Student: What is the target, and where does the binder sit?

Tutor: It is bS6, a protein of the bacterial small ribosomal subunit. The site spans a face of its strands, with neighbouring loops and a helix. Every structure and outcome here is computed, with binding judged from models of the complex rather than measured.

Student: The target sequence is MPNYELVVIYDPFLQDADYAAELERLKELISRRGGEVSNVDVWGRRRLAYPISKKLEGYYVVASFSGNIPGKDLADVQRTLRLNENVLRVMLTRMPEIKKSKAKKAEKPAKVEVETRSAGDAGAAAFGSAE

The starting binder, an 88-residue miniprotein, is SGFRLVKISKEEAKEAYRIWKERGVRYALYFGFQGLLPFGEEDEPVTLEELKEAARGFVEEMRKEYPDLEEVEEFYRAVERELKRLEQ

Co-folded model of the target and the binder:
Amino acid sequence: MPNYELVVIYDPFLQDADYAAELERLKELISRRGGEVSNVDVWGRRRLAYPISKKLEGYYVVASFSGNIPGKDLADVQRTLRLNENVLRVMLTRMPEIKKSKAKKAEKPAKVEVETRSAGDAGAAAFGSAE
Amino acid sequence: SGFRLVKISKEEAKEAYRIWKERGVRYALYFGFQGLLPFGEEDEPVTLEELKEAARGFVEEMRKEYPDLEEVEEFYRAVERELKRLEQ
């Protein structure tokens, strides 16, 4: 089943109750489109690598979810968040699935073993030349 | 790739390194990509392969820009190990 990570950077000047409401809306939005949310990591208020809308900080949330979700529904999740005035940025990443054991793939000998990666070790940080 | 990369300062590079140590490479990358918009099809999910290529470009650029900063060198090696692992 496909796995996704959705990064949402919220306005840094909301109240705690507003963030709580946004997190509930985020989970509902994903669930309504067929996603099963497995984790919501509230990274919190952090310095931005560059200013967005003249703000120097953002409130980062990383939601992990899975599901066989049509592309139009994934697009709708992202578009809904981009229209939200409290959201500065949205990035949706499709993660690799955890591979089944080689026993499941024994009848396909060319690629029987696939290692599962631990979380937290993807490549880091952005920047080549800015355009 | 479909990313627009923004050059970050030495201080932001150190912050990316610290985030890597705390939360892992993907989160450091999310910090560095904090508002990068994919070119073209904005609603398509970013693949891990695309994220890996952006990470490579970023780390190579930071290494050129700050060659004496040990945090960047350690981070570069960590990214290279992760990229090799994901290529398997």

What happens on changing the binder's phenylalanine 31 to glutamate?

Tutor: It ranks worse. In the second helix, Phe31 rests against target Ala49, and with glutamate the model finds no reliable arrangement. A charge probably suits that nonpolar contact poorly.

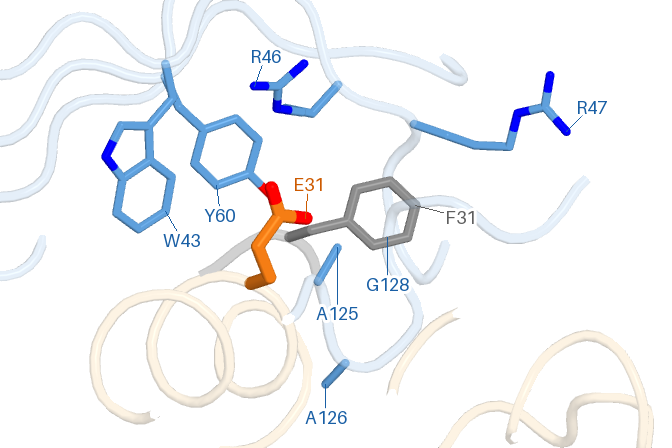
Phenylalanine 31 to glutamate near target Trp43, Arg46, Arg47 and Tyr60, with the old side chain gray, the new orange and target residues blue. Only one of the repeated predictions is pictured each time, with dashes for its possible hydrogen bonds; the description keeps to bonds found in a majority of the models.

Student: And phenylalanine 39 to valine?

Tutor: That is predicted to be harmless, but no gain, so the starting design stays. Neither residue keeps a lasting hold on the target from this loop, though the binder shifts.

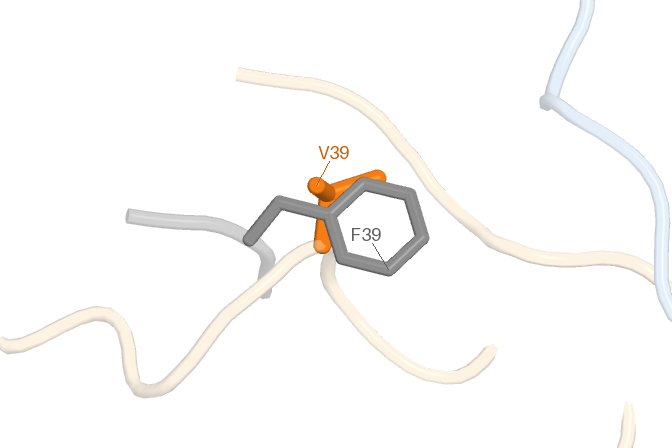
Phenylalanine 39 to valine, with no target residue near enough to draw.

Student: Glycine 57 to valine?

Tutor: It is predicted to bind better and becomes the best design so far. Neither residue, in the third helix, makes steady target contact, but the binder moves and its Gly40 backbone gains a hydrogen bond to target Arg82. The benefit may be indirect, perhaps from replacing a flexible glycine.

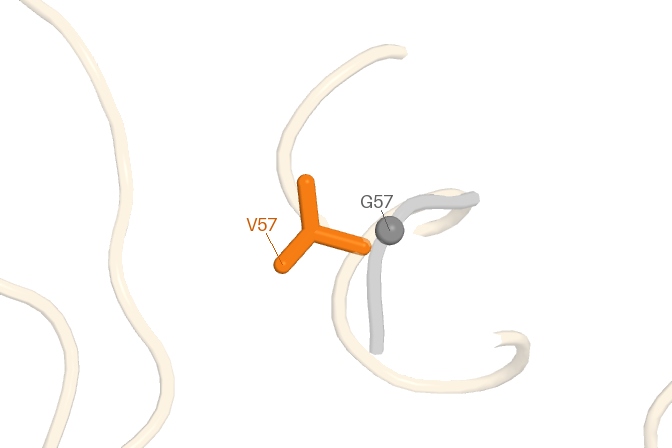
Glycine 57 to valine, with no target residue within drawing range.

Student: With Val57 kept, what about glutamate 22 to proline?

Tutor: It ranks far worse. Glu22 forms a salt bridge with target Arg46, whereas the variant has no dependable placement. Proline removes the charge and probably distorts the first helix too.

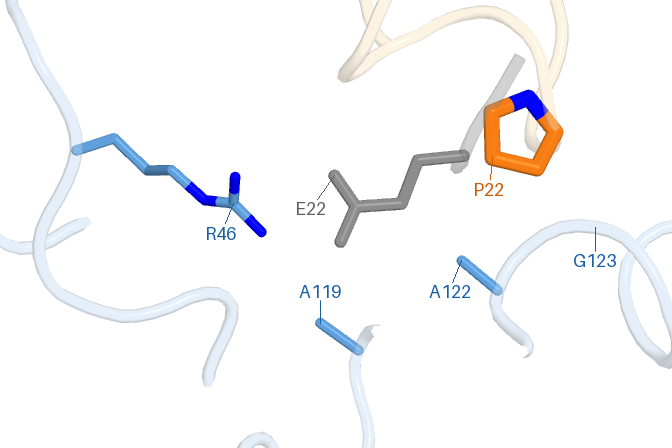
Glutamate 22 to proline beside target Arg46.

Student: Proline 45 to methionine?

Tutor: That is predicted to be very harmful. Pro45 nestles against target Leu92 and Arg94; with methionine, the model cannot place the binder confidently. The rigid ring may shape the loop so that binder Val46 can pair its backbone with that target strand.

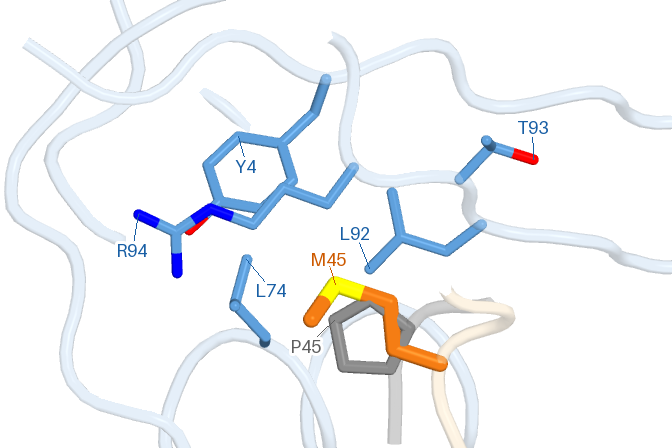
Proline 45 to methionine near target Tyr4, Leu74, Leu92 and Arg94.

Student: How does phenylalanine 31 to leucine fare?

Tutor: It is less likely to bind, by the model. Leucine touches target Tyr60 instead of Leu48 and Ala49, and the shifted binder loses contacts including Ile19's with target Trp43. Since glutamate also falls short, the ring's shape may matter as well as its nonpolar character.

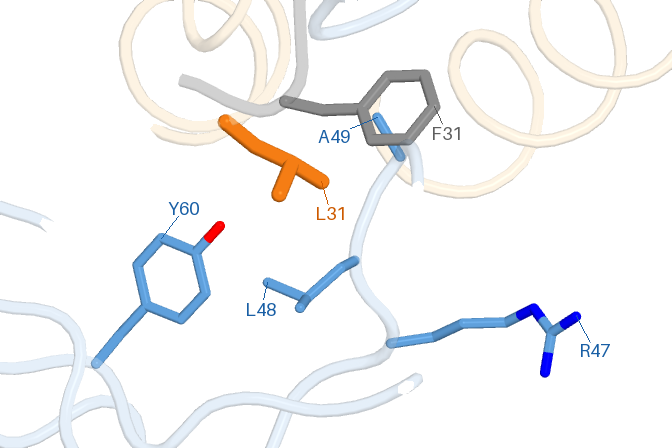
Phenylalanine 31 to leucine among target Arg47, Leu48, Ala49 and Tyr60.

Student: Isoleucine 8 to valine?

Tutor: It ranks worse. Ile8, in a loop, only brushes target Ala49, and valine grazes target Arg117. The binder moves, losing salt bridging from Glu12 to target Arg47 and packing from Tyr27 to target Val62. The slight local contacts hardly explain this.

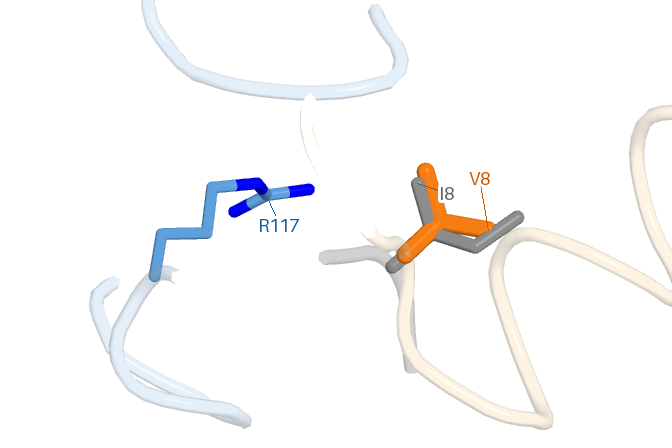
Isoleucine 8 to valine near target Arg117.

Student: What does glutamate 41 to proline do?

Tutor: It is predicted to bind worse. Glu41 just skims target Arg82, and proline makes no lasting contact. The binder's Gly40 loses its hydrogen bond to that arginine, possibly because proline constrains the loop.

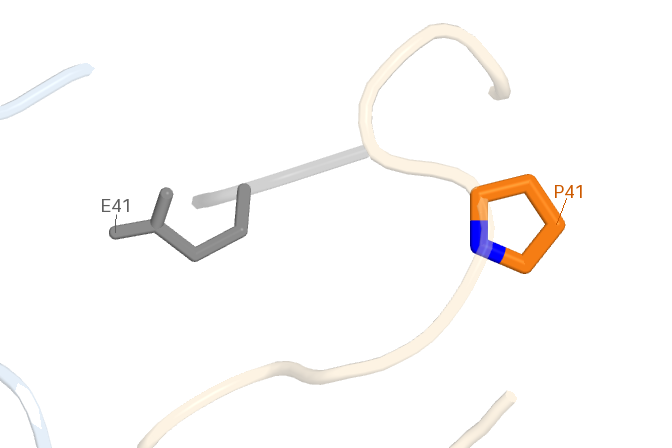
Glutamate 41 to proline, with no target residue close enough to show.

Student: Glutamate 15 to arginine?

Tutor: The edit is predicted to be harmful. Glu15, in the first helix, lightly touches target Arg46, while arginine brings a positive charge near target Arg47. Repulsion may drive the shift that separates binder Glu22 from target Arg46.

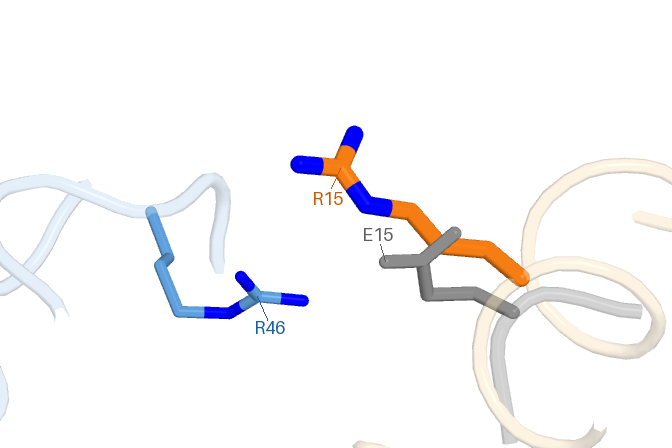
Glutamate 15 to arginine near target Arg46.

Student: Arginine 26 to aspartate?

Tutor: It ranks far worse. From the second helix, Arg26 forms a salt bridge with target Glu5, and aspartate leaves no trustworthy arrangement. It probably replaces attraction with repulsion.

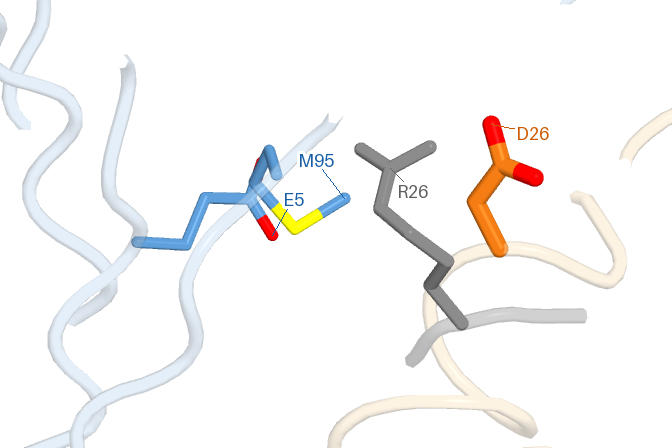
Arginine 26 to aspartate near target Glu5 and Met95.

Student: And glutamate 12 to leucine?

Tutor: It is more likely to bind, by the model, and is carried forward. Leucine gives up the first helix's salt bridge to target Arg47 but still lies against target Ala49. The binder resettles, with Tyr30 and Phe39 reaching target Thr93 and Gln34 reaching target Tyr60. The new fit apparently outweighs the lost charge pair.

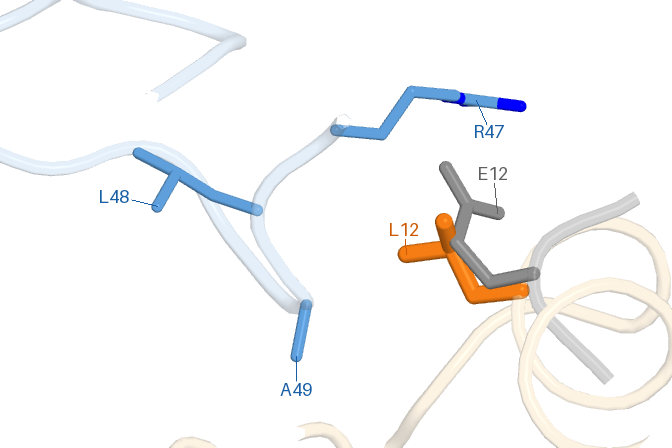
Glutamate 12 to leucine beside target Arg47, Leu48 and Ala49.

Student: Adding to Val57 and Leu12, what about glutamate 82 to tryptophan?

Tutor: It is predicted to be helpful, giving a new best design so far. The binder's Glu82, in the fourth helix, has no steady partner, and tryptophan only grazes the target's last residue, Glu131. The binder shifts, but the contacts offer no clear explanation.

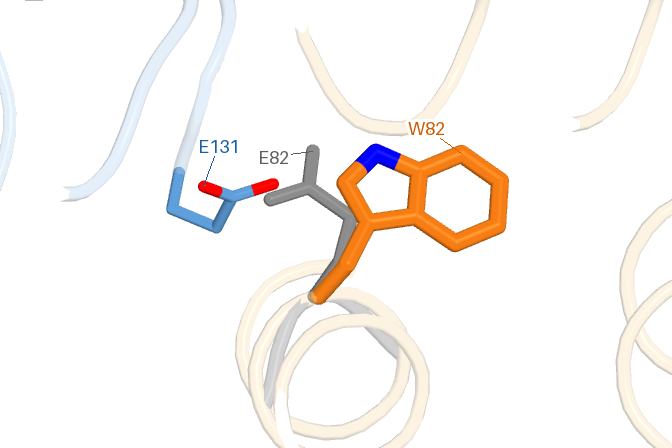
Glutamate 82 to tryptophan near target Glu131.

Student: On that design, arginine 26 to tyrosine?

Tutor: It is predicted to bind far worse. Tyrosine leans on target Met95, abandoning the packing and salt bridge with target Glu5. Even a neutral replacement costs heavily, suggesting that the positive charge matters.

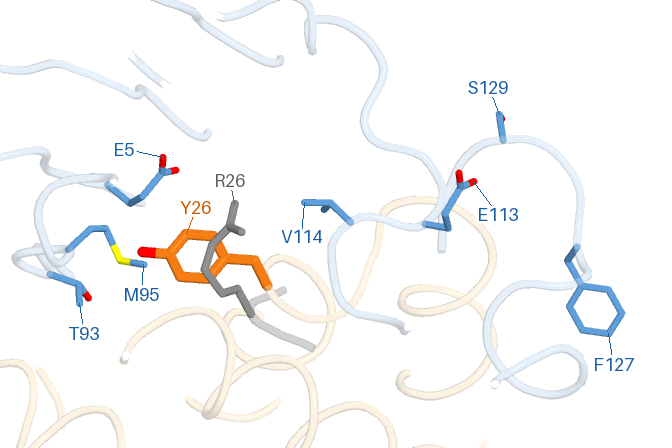
Arginine 26 to tyrosine near target Glu5, Thr93 and Met95.

Student: Glutamine 34 to leucine?

Tutor: That ranks far worse. Gln34, in the second helix, packs against target Ile9, Ala49 and Tyr50, and makes hydrogen bonds with target Ala49, Tyr50 and Tyr60. Leucine keeps only the Ile9 contact. Its side chain cannot form hydrogen bonds, which probably explains much of the loss.

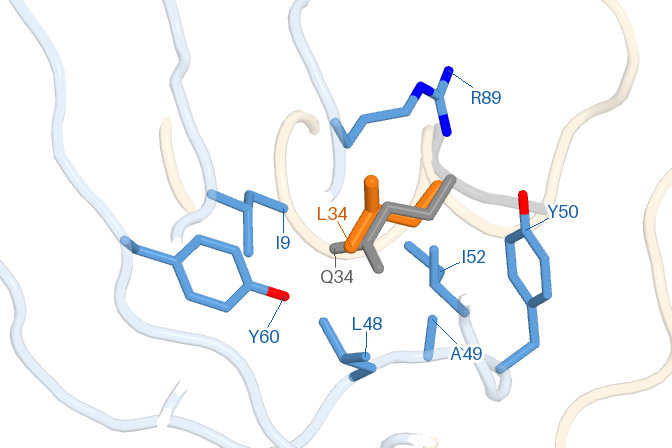
Glutamine 34 to leucine among target Ile9, Ala49, Tyr50 and Tyr60.

Student: What about glutamine 34 to phenylalanine?

Tutor: It is predicted to bind worse than the best design so far. The ring lies against target Val7, Ile9, Tyr60, Arg89 and Met91, but glutamine's hydrogen bonds are gone. Broader packing may soften the loss compared with leucine, without making it up.

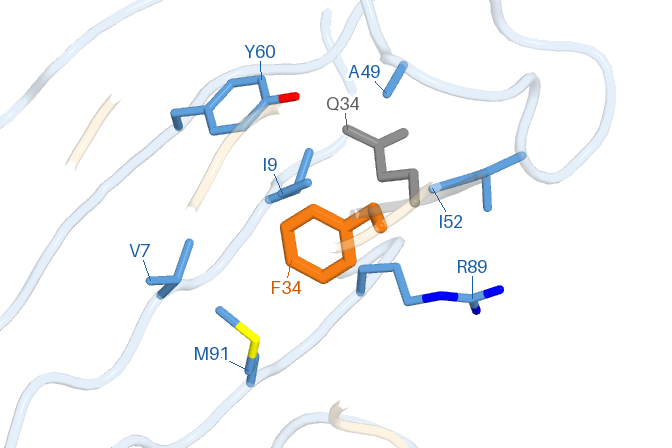
Glutamine 34 to phenylalanine near target Val7, Ile9, Tyr60, Arg89 and Met91.

Student: Arginine 26 to glutamate?

Tutor: By the model, it is much less likely to bind. The salt bridge to target Glu5 disappears, and glutamate finds no stable partner. Aspartate, tyrosine and glutamate all lack the positive charge, their likely shared weakness.

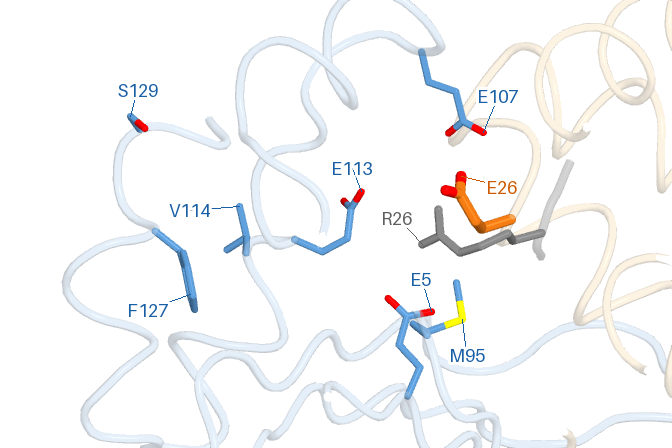
Arginine 26 to glutamate near target Glu5 and Met95.

Student: Glutamate 42 to proline?

Tutor: It ranks worse. Both residues make a backbone hydrogen bond to target Arg82, but with proline the binder's Gly40 loses its own, and Phe39 lets go of target Arg89 and Met91. Proline probably bends this loop unfavorably.

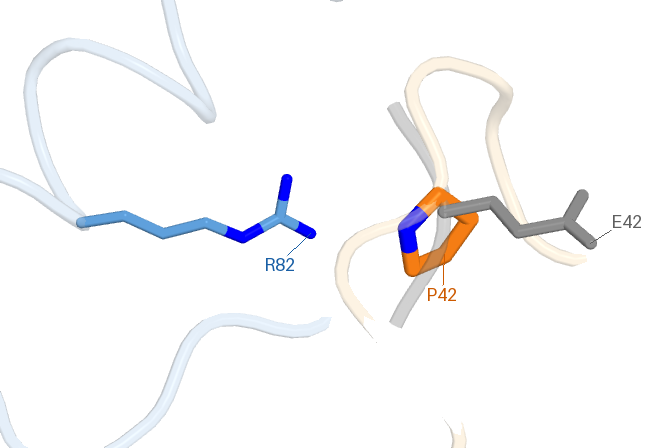
Glutamate 42 to proline beside target Arg82.

Student: Which design comes out best overall?

Tutor: The one combining glycine 57 to valine, glutamate 12 to leucine and glutamate 82 to tryptophan. It ranks far better than the start, and its predicted interface is confident.

Its sequence is SGFRLVKISKELAKEAYRIWKERGVRYALYFGFQGLLPFGEEDEPVTLEELKEAARVFVEEMRKEYPDLEEVEEFYRAVERWLKRLEQ

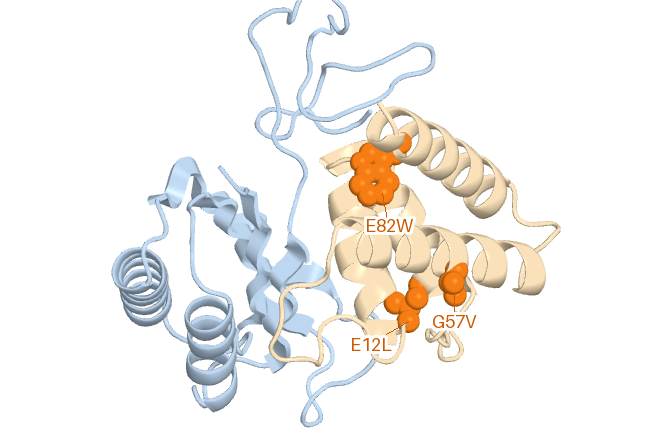
The final complex, with the target pale blue, the binder pale orange and the changed side chains as orange spheres.

Student: So what does this target want from a binder?

Tutor: The predictions favor a positive side chain at binder position 26, facing target Glu5, and glutamine at 34, hydrogen bonding around target Ala49, Tyr50 and Tyr60. They favor phenylalanine at 31 and leucine at 12 against target Ala49, glutamate at 22 opposite target Arg46, and proline at 45 against target Leu92. Binder Tyr27, Tyr30, Asp43 and Val46 also carry the modelled interface, though no round tests them.

Valine at 57 and tryptophan at 82 are favored for less clear reasons. The predictions argue against new prolines at 22, 41 or 42, a positive charge at 15 near the target's arginines, and trading the polar contacts at 26 or 34 for packing alone.